Researcher: The site on this globin from Schistocephalus solidus is mostly helical, with greasy side chains lying among acidic and basic ones. How does a minibinder cover the former while accommodating the charges?

The target sequence is MAQLTEVQKTQLCVEWKQICKNKEDKYALGTEVFRLLFTKYPHYIRLFKRFRDLPNLDSIMQSAAFKAHAMRFIGAIDAIMENLDDESCLVELLKRLAEEHRPRGITENDFYKTLDVAYDALSPALKSDDARVALRQLFDTALSVIRQSLKEEDEKEREETAKSA

The starting binder is GESPAEARERINELIFRVVVSMLEKAESDEEGQFALSFYSLEELEASLRLARERLDPGDPKTRRIIRLLEEAIAKKKAAQ

Computed backbone of the complex, before any changes:
């Protein structure tokens, strides 16, 4: 965030709004992210109890549970894009994301792999190199915030366990 | 402002860009074919049309992409 120029932030936001105009776009973008994620890391399907037992990947990707998850994923990115100029709000959004996933055993490495795949799925839809560089830097910053939040949650848990013992 | 046909074409272009990027990054043709298996026949046919229209026909990368899409389409048709 601090390393992005105003030109880069503006270009990313402009191009993002061109490819993510409505809910159908969120579904399409999210579908491509998870299509690539499940292609590269098929074992991640097991994390999604609502659709993991469907008979094949085509059935999974047609399911309402998958559609809802794909749309929520892109919705989170959309909220991040809306707040590139508001660092404190952006950091809070990312901390809440980490807090929601920690109880499910989602690690910083899982976030890294997911954001790496998300970059591969989303960056081809951007037109300029400035926007692609900005997207990479945004995801690297997001991972850094998430990593720190997960570390802080681990420290709180150890501290509370020690007091209770 | 956007018609249904225009929206479908914009989504087709999104998918096409992802497909091209994914195939260029695939370490093998087998990895590419596995990834293409997750697309519908309609999505693959739209991507093939756009590949023929938009990519440089003299580029070896273009020829590989078109071949992989044609093979994936043939597989989908044989399964019907």
């Amino acid at each position: 965030m601090a390393q992005l120029t105003e030109v880069q932030k503006t270009q990313l936001c402009v191009e993002w709004k061109q490819i993510c105009k409505n809910k159908e776009d969120k579904y399409a973008l999210g579908t491509e992210v998870f299509r690539l994620l499940f292609t590269k890391y098929p074992h991640y399907i097991r994390l999604f109890k609502r659709f993991r037992d469907l008979p094949n990947l085509d059935s999974i990707m047609q399911s309402a549970a998958f559609k809802a998850h794909a749309m929520r994923f892109i919705g989170a990115i959309d909220a991040i894009m809306e707040n590139l100029d508001d660092e404190s709000c952006l950091v809070e959004l990312l901390k809440r994301l980490a807090e929601e996933h920690r109880p499910r055993g989602i690690t910083e490495n899982d976030f890294y792999k997911t954001l790496d795949v998300a970059y591969d799925a989303l960056s081809p839809a951007l037109k300029s190199d400035d926007a692609r560089v900005a997207l990479r830097q945004l995801f690297d910053t997001a991972l850094s915030v998430i990593r720190q939040s997960l570390k802080e949650e681990d420290e709180k848990e150890r501290e509370e366990t020690a007091k209770s013992a | 402002g956007e018609s249904p046909a225009e929206a479908r074409e914009r989504i087709n272009e999104l998918i096409f860009r992802v497909v091209v990027s994914m195939l260029e990054k695939a370490e093998s043709d087998e990895e590419g074919q596995f990834a293409l298996s997750f697309y519908s026949l309609e999505e693959l046919e739209a991507s093939l049309r756009l590949a023929r229209e938009r990519l440089d026909p003299g580029d070896p990368k273009t020829r590989r992409i078109i071949r992989l899409l044609e093979e994936a389409i043939a597989k989908k048709k044989a399964a019907q």

Modeller: We can follow that swap by swap, comparing each design with the template, meaning the best design so far. All structures and outcomes here are computed predictions about the interface, not measurements.

Researcher: What does L14R do in the binder's first helix?

Modeller: It gives a predicted loss. Neither this design nor the start has a reliable pose, so contacts cannot explain it.

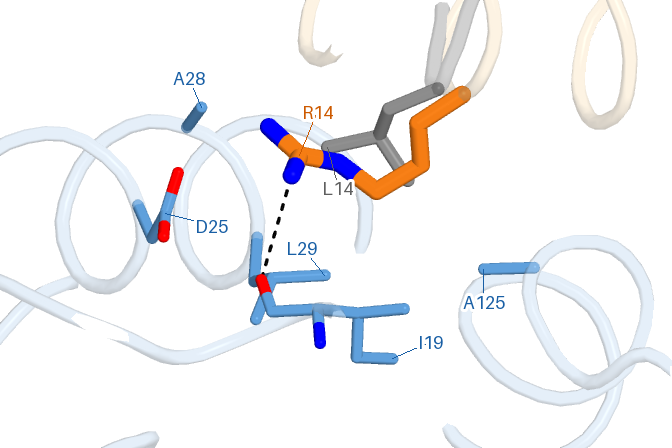
Binder swap L14R near target A28 and L29, with the old side chain gray, the new one orange and target residues blue. Dashes in these pictures mark polar contacts in a single prediction; only those that persist from model to model count as bonds in the text.

Researcher: And R17Q in the first helix with E43I in the third?

Modeller: That is also a predicted loss. Both swaps remove a charge, but the pose remains uncertain and their effects cannot be separated.

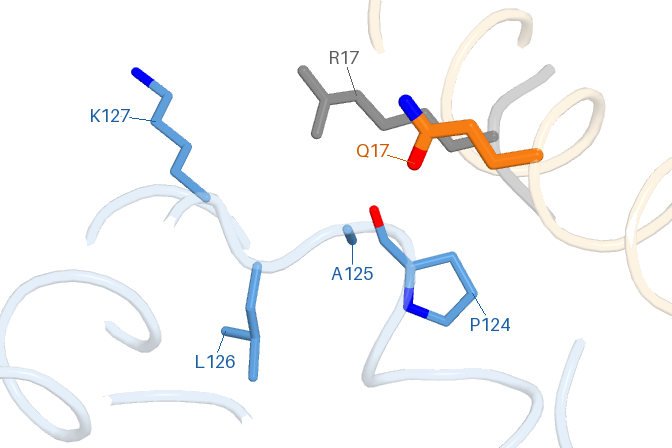
Binder swap R17Q near target P124 and A125.

Researcher: What about V18R in the first helix with F38Y in the second?

Modeller: The prediction is a loss. Both add polarity at hydrophobic positions, though without a dependable pose that is no explanation. The start remains the template.

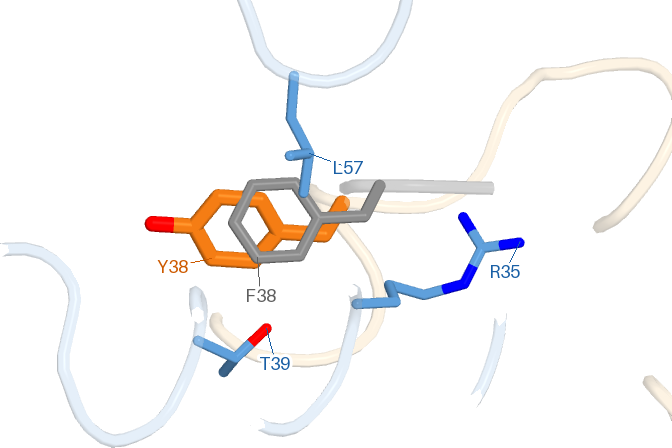
Binder swap F38Y near target R35, T39 and L57.

Researcher: How do I15R and R17K fare, both in the first helix?

Modeller: They bring a predicted gain and become the template. A credible pose now appears. Binder R15 packs against target E32 and forms a salt bridge with it, despite the like charge of target R35 nearby. Binder K17 rests on target P124. The charge pair may help locate the helix, but neither swap is isolated.

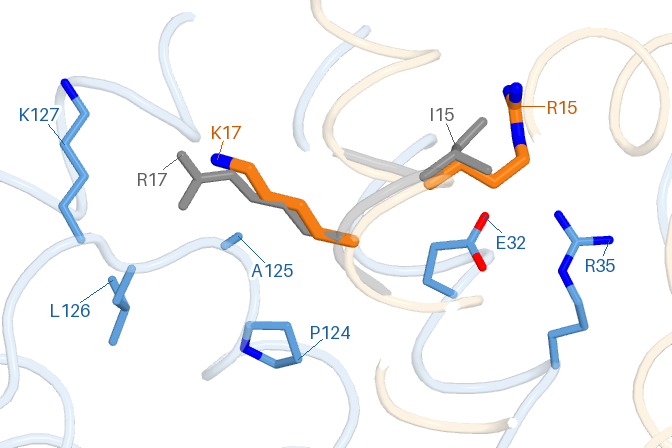
Binder swaps I15R and R17K with target E32, R35 and P124.

Researcher: What happens with L14M, in the same helix?

Modeller: A predicted gain, so it is carried forward. The leucine lies against target L29 and A125, whereas methionine reaches A28, L29 and E32. Its flexible, unbranched chain probably fits this patch better, even though binder R15 stops packing against E32.

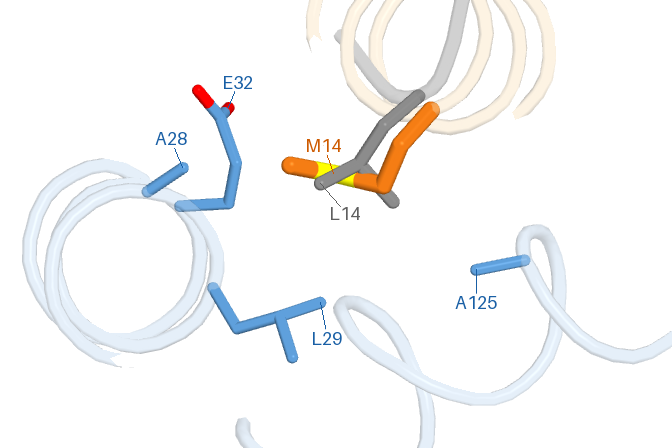
Binder swap L14M with target A28, L29, E32 and A125.

Researcher: And K76R, in the fourth helix?

Modeller: This comes out as a predicted loss. The lysine only grazes target D58, and arginine has no lasting contact. The charge is unchanged, so side-chain shape may matter.

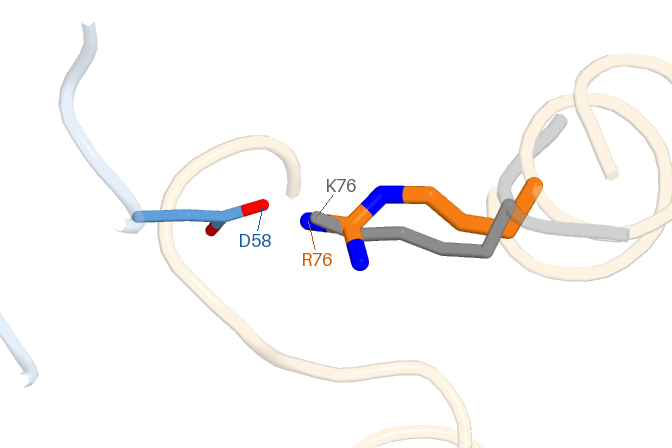
Binder swap K76R near target D58.

Researcher: Suppose K17R comes with F34L and A35S in the second helix, and Y39W in the following loop?

Modeller: The predicted loss is large. Position 17 still rests on target P124, but leucine gives up the packing of binder F34 on target T39 and P42, and serine merely brushes T39. Tryptophan stays against target R35 but lacks the tyrosine's hydrogen bond to E32.

Elsewhere, binder V18 loses contact with target E32, binder F38 parts from the target's own F38, and binder E43 approaches the like-charged E32. The damage seems widespread, and no single swap can be blamed.

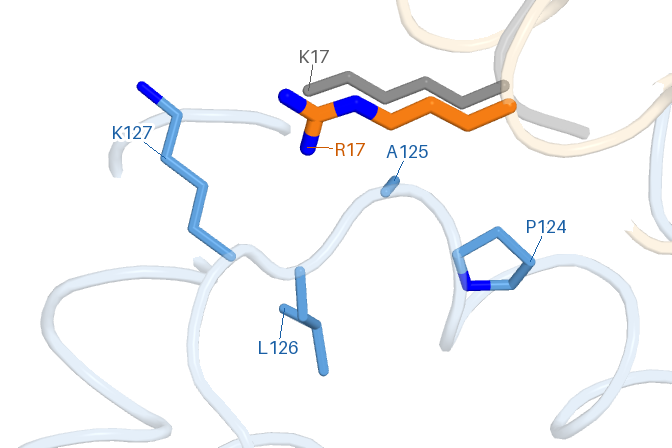
Binder swap K17R with target P124 and A125.

Researcher: What does A26M do, in the loop after the first helix?

Modeller: It yields a predicted gain and joins the template. Alanine makes no lasting contact, while methionine just reaches target L36 and T39. It may add hydrophobic cover, but such light contact is a thin explanation.

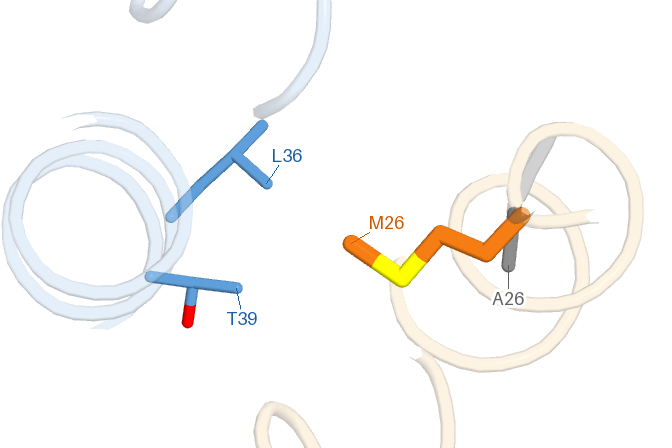
Binder swap A26M with target L36 and T39.

Researcher: How about Y39T in the loop with E43N in the third helix?

Modeller: Together they cause a large predicted loss. Binder Y39 hydrogen-bonds to target E32 and packs on E32 and R35, whereas threonine offers only a hydrogen bond to R35. Asparagine loses binder E43's salt bridge to R35. Binder F38 also loses its backbone hydrogen bond to R35, and M14 its packing on E32.

New packing by binder M22, M26 and F38 does not compensate. I infer that the network around target E32 and R35 matters.

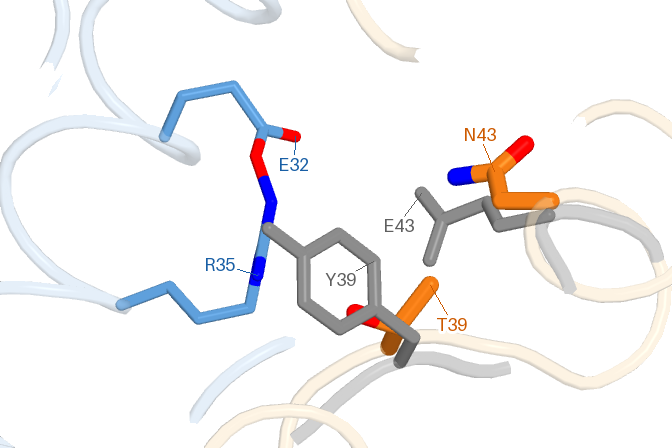
Binder swaps Y39T and E43N with target E32 and R35.

Researcher: And A7Q with R8K, early in the first helix?

Modeller: The pair earns a predicted gain and is kept. Glutamine reaches target E24, where alanine has no steady contact, and position 8 stays off the target either way. A longer polar side chain plausibly suits this acidic spot, though the swaps are only seen together.

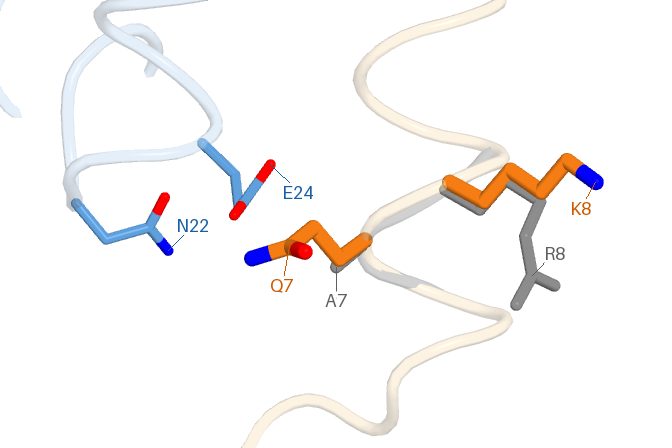
Binder swaps A7Q and R8K with target N22 and E24.

Researcher: What comes of E31M, in the second helix?

Modeller: The prediction is essentially unchanged, so the template stays. Methionine packs on target T39, where glutamate has no stable contact, but that alone seems to add little.

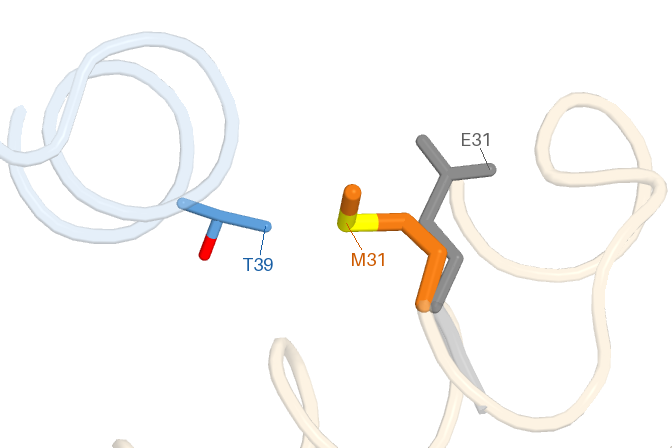
Binder swap E31M with target T39.

Researcher: And M22A, in the first helix?

Modeller: Neither a gain nor a loss is predicted, and it is not adopted. Methionine lies against target L36 and alanine hardly reaches it, so that packing appears dispensable.

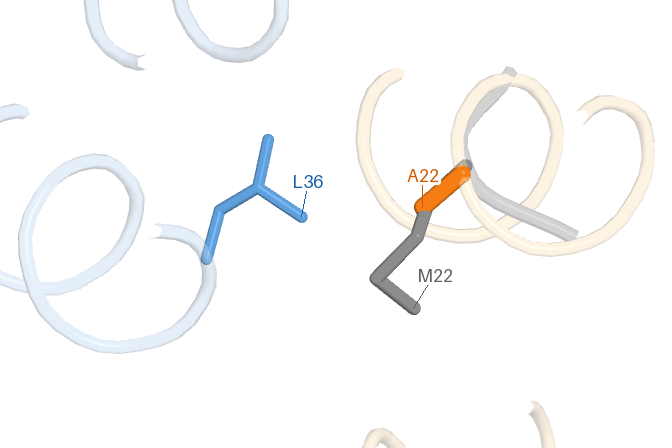
Binder swap M22A with target L36.

Researcher: What if M22A and E31M are combined with F16L in the first helix and A35M in the second?

Modeller: That makes a predicted gain, and all four enter the template. Binder M31 adds packing on target T39, and M35 packs there as the alanine does. Binder A22 only skims target L36, and position 16 has no steady contact before or after. M22A and E31M are each neutral alone, so the benefit may come from the other swaps or from the combination.

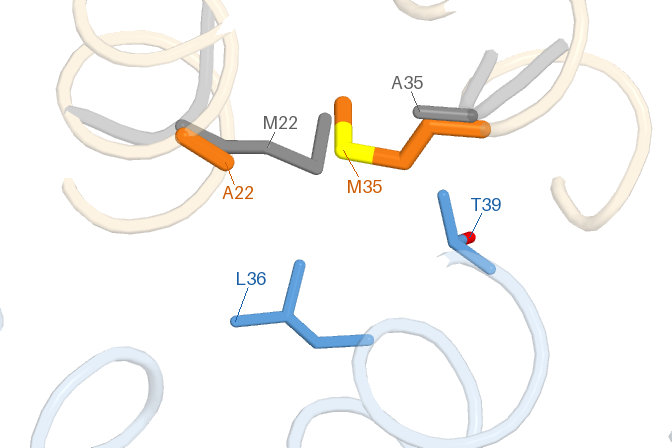
Binder swaps A35M and M22A with target L36 and T39.

Researcher: How does S37W in the second helix do with K76Y in the fourth?

Modeller: It takes a large predicted loss. In this template binder K76 forms a salt bridge with target D58, and tyrosine loses the contact. Binder S37 lightly touches target L57 and D58, while tryptophan only grazes L57. A charge pair is lost, and the added bulk apparently finds no useful packing.

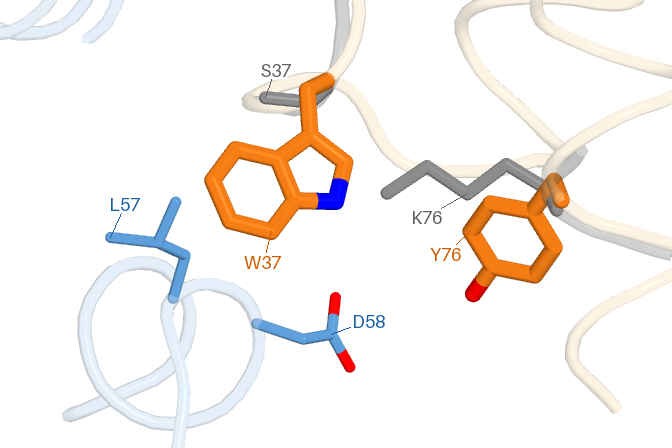
Binder swaps S37W and K76Y with target L57 and D58.

Researcher: What about K17R with F38R, in the first and second helices?

Modeller: The design is predicted to hold level, so the template stands. Binder R17 stays on target P124 but nears the like-charged R132. Binder F38 packs on target R35, F38, I45, L57 and M61, while arginine covers R35, T39 and L57. Both keep the backbone hydrogen bond to R35.

Binder I11, F34 and Y39 also shed some packing, so the contacts do not readily explain the tie. Arginine's long hydrocarbon stem may partly replace the ring.

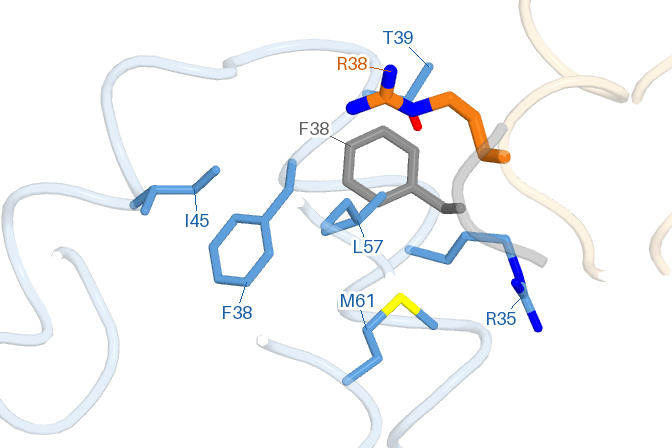
Binder swap F38R with target R35, F38, T39, I45, L57 and M61.

Researcher: And M35A, restoring alanine in the second helix?

Modeller: No real change is predicted, and the template keeps methionine. Packing on target T39 fades to a light touch, which suggests that A35M alone does not account for the earlier combined gain.

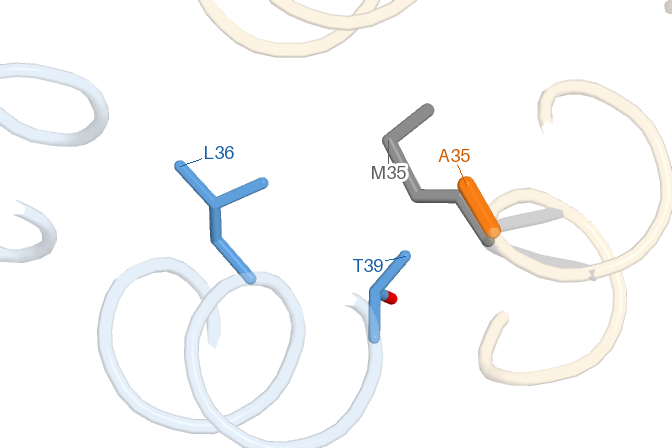
Binder swap M35A with target L36 and T39.

Researcher: What does K76Y do alongside E2D, in the opening loop?

Modeller: The result is a predicted loss. Either acid at position 2 just brushes target K21. Tyrosine replaces the salt bridge to target D58 with a hydrogen bond, and binder F34 gains packing on L57. A neutral donor is probably a poorer partner for D58 than lysine, though E2D may contribute.

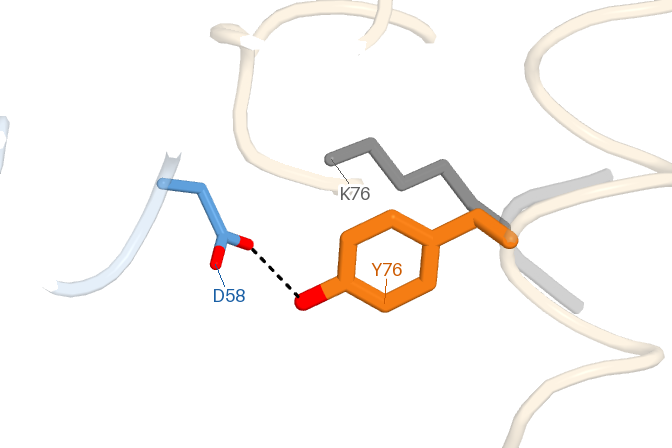
Binder swap K76Y with target D58.

Researcher: And K17D with S21F, both in the first helix?

Modeller: A large loss is predicted. Both positions still pack on target P124, the phenylalanine also meets D120, and binder M35 gains contact with L36. Contacts alone do not explain it. An added acid and a bulky ring may suit this partly acidic surface poorly.

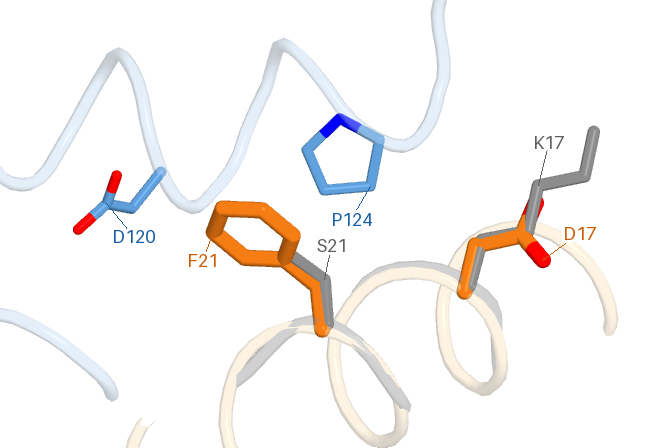
Binder swaps S21F and K17D with target D120 and P124.

Researcher: Which design is best overall?

Modeller: The template carrying A7Q, R8K, L14M, I15R, F16L, R17K, M22A, A26M, E31M and A35M. It shows a large predicted gain over the start, with a confidently modelled interface.

Its sequence is GESPAEQKERINEMRLKVVVSALEKMESDEMGQFMLSFYSLEELEASLRLARERLDPGDPKTRRIIRLLEEAIAKKKAAQ

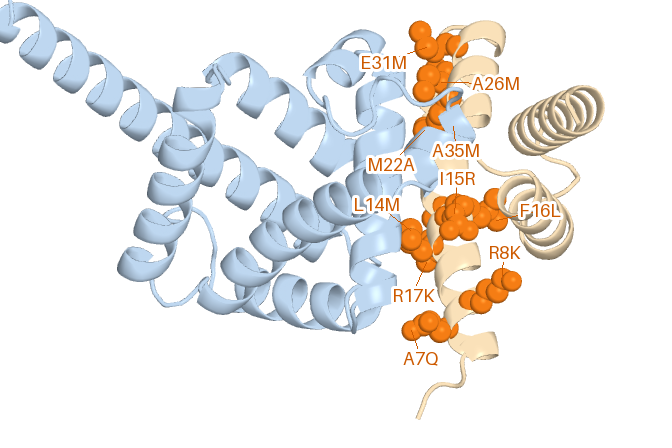
The final complex, with the target pale blue, the binder pale orange and side chains that differ from the start as orange spheres.

Researcher: So what does this target want from a binder?

Modeller: The predictions favor complementary partners for its charged residues, especially E32 and R35. Binder R15 pairs with E32, E43 pairs with R35, and Y39 packs on both while donating a hydrogen bond to E32. Binder R10, K25 and K76 form salt bridges with target D25, D120 and D58, although positions 10 and 25 are never varied.

Along the first helix, they favor polar Q7 by target N22 and E24, flexible hydrophobic M14 on A28 and L29, and K17 with small S21 on P124. Binder I11 and V18 add packing. In the second helix, F34 covers target T39 and P42, and F38 fills the hydrophobic patch around I45, L57 and M61, though a design with arginine there holds level. Methionine is favored at binder position 26 despite no steady contact in the final model, while bulk at 22 and 35 appears optional.

The predictions argue against replacing binder K76 with arginine or tyrosine, dropping Y39 and E43 together, or combining an acid at 17 with a ring at 21. Designs with tryptophan at 37 or 39 also fare badly, although other swaps accompany both.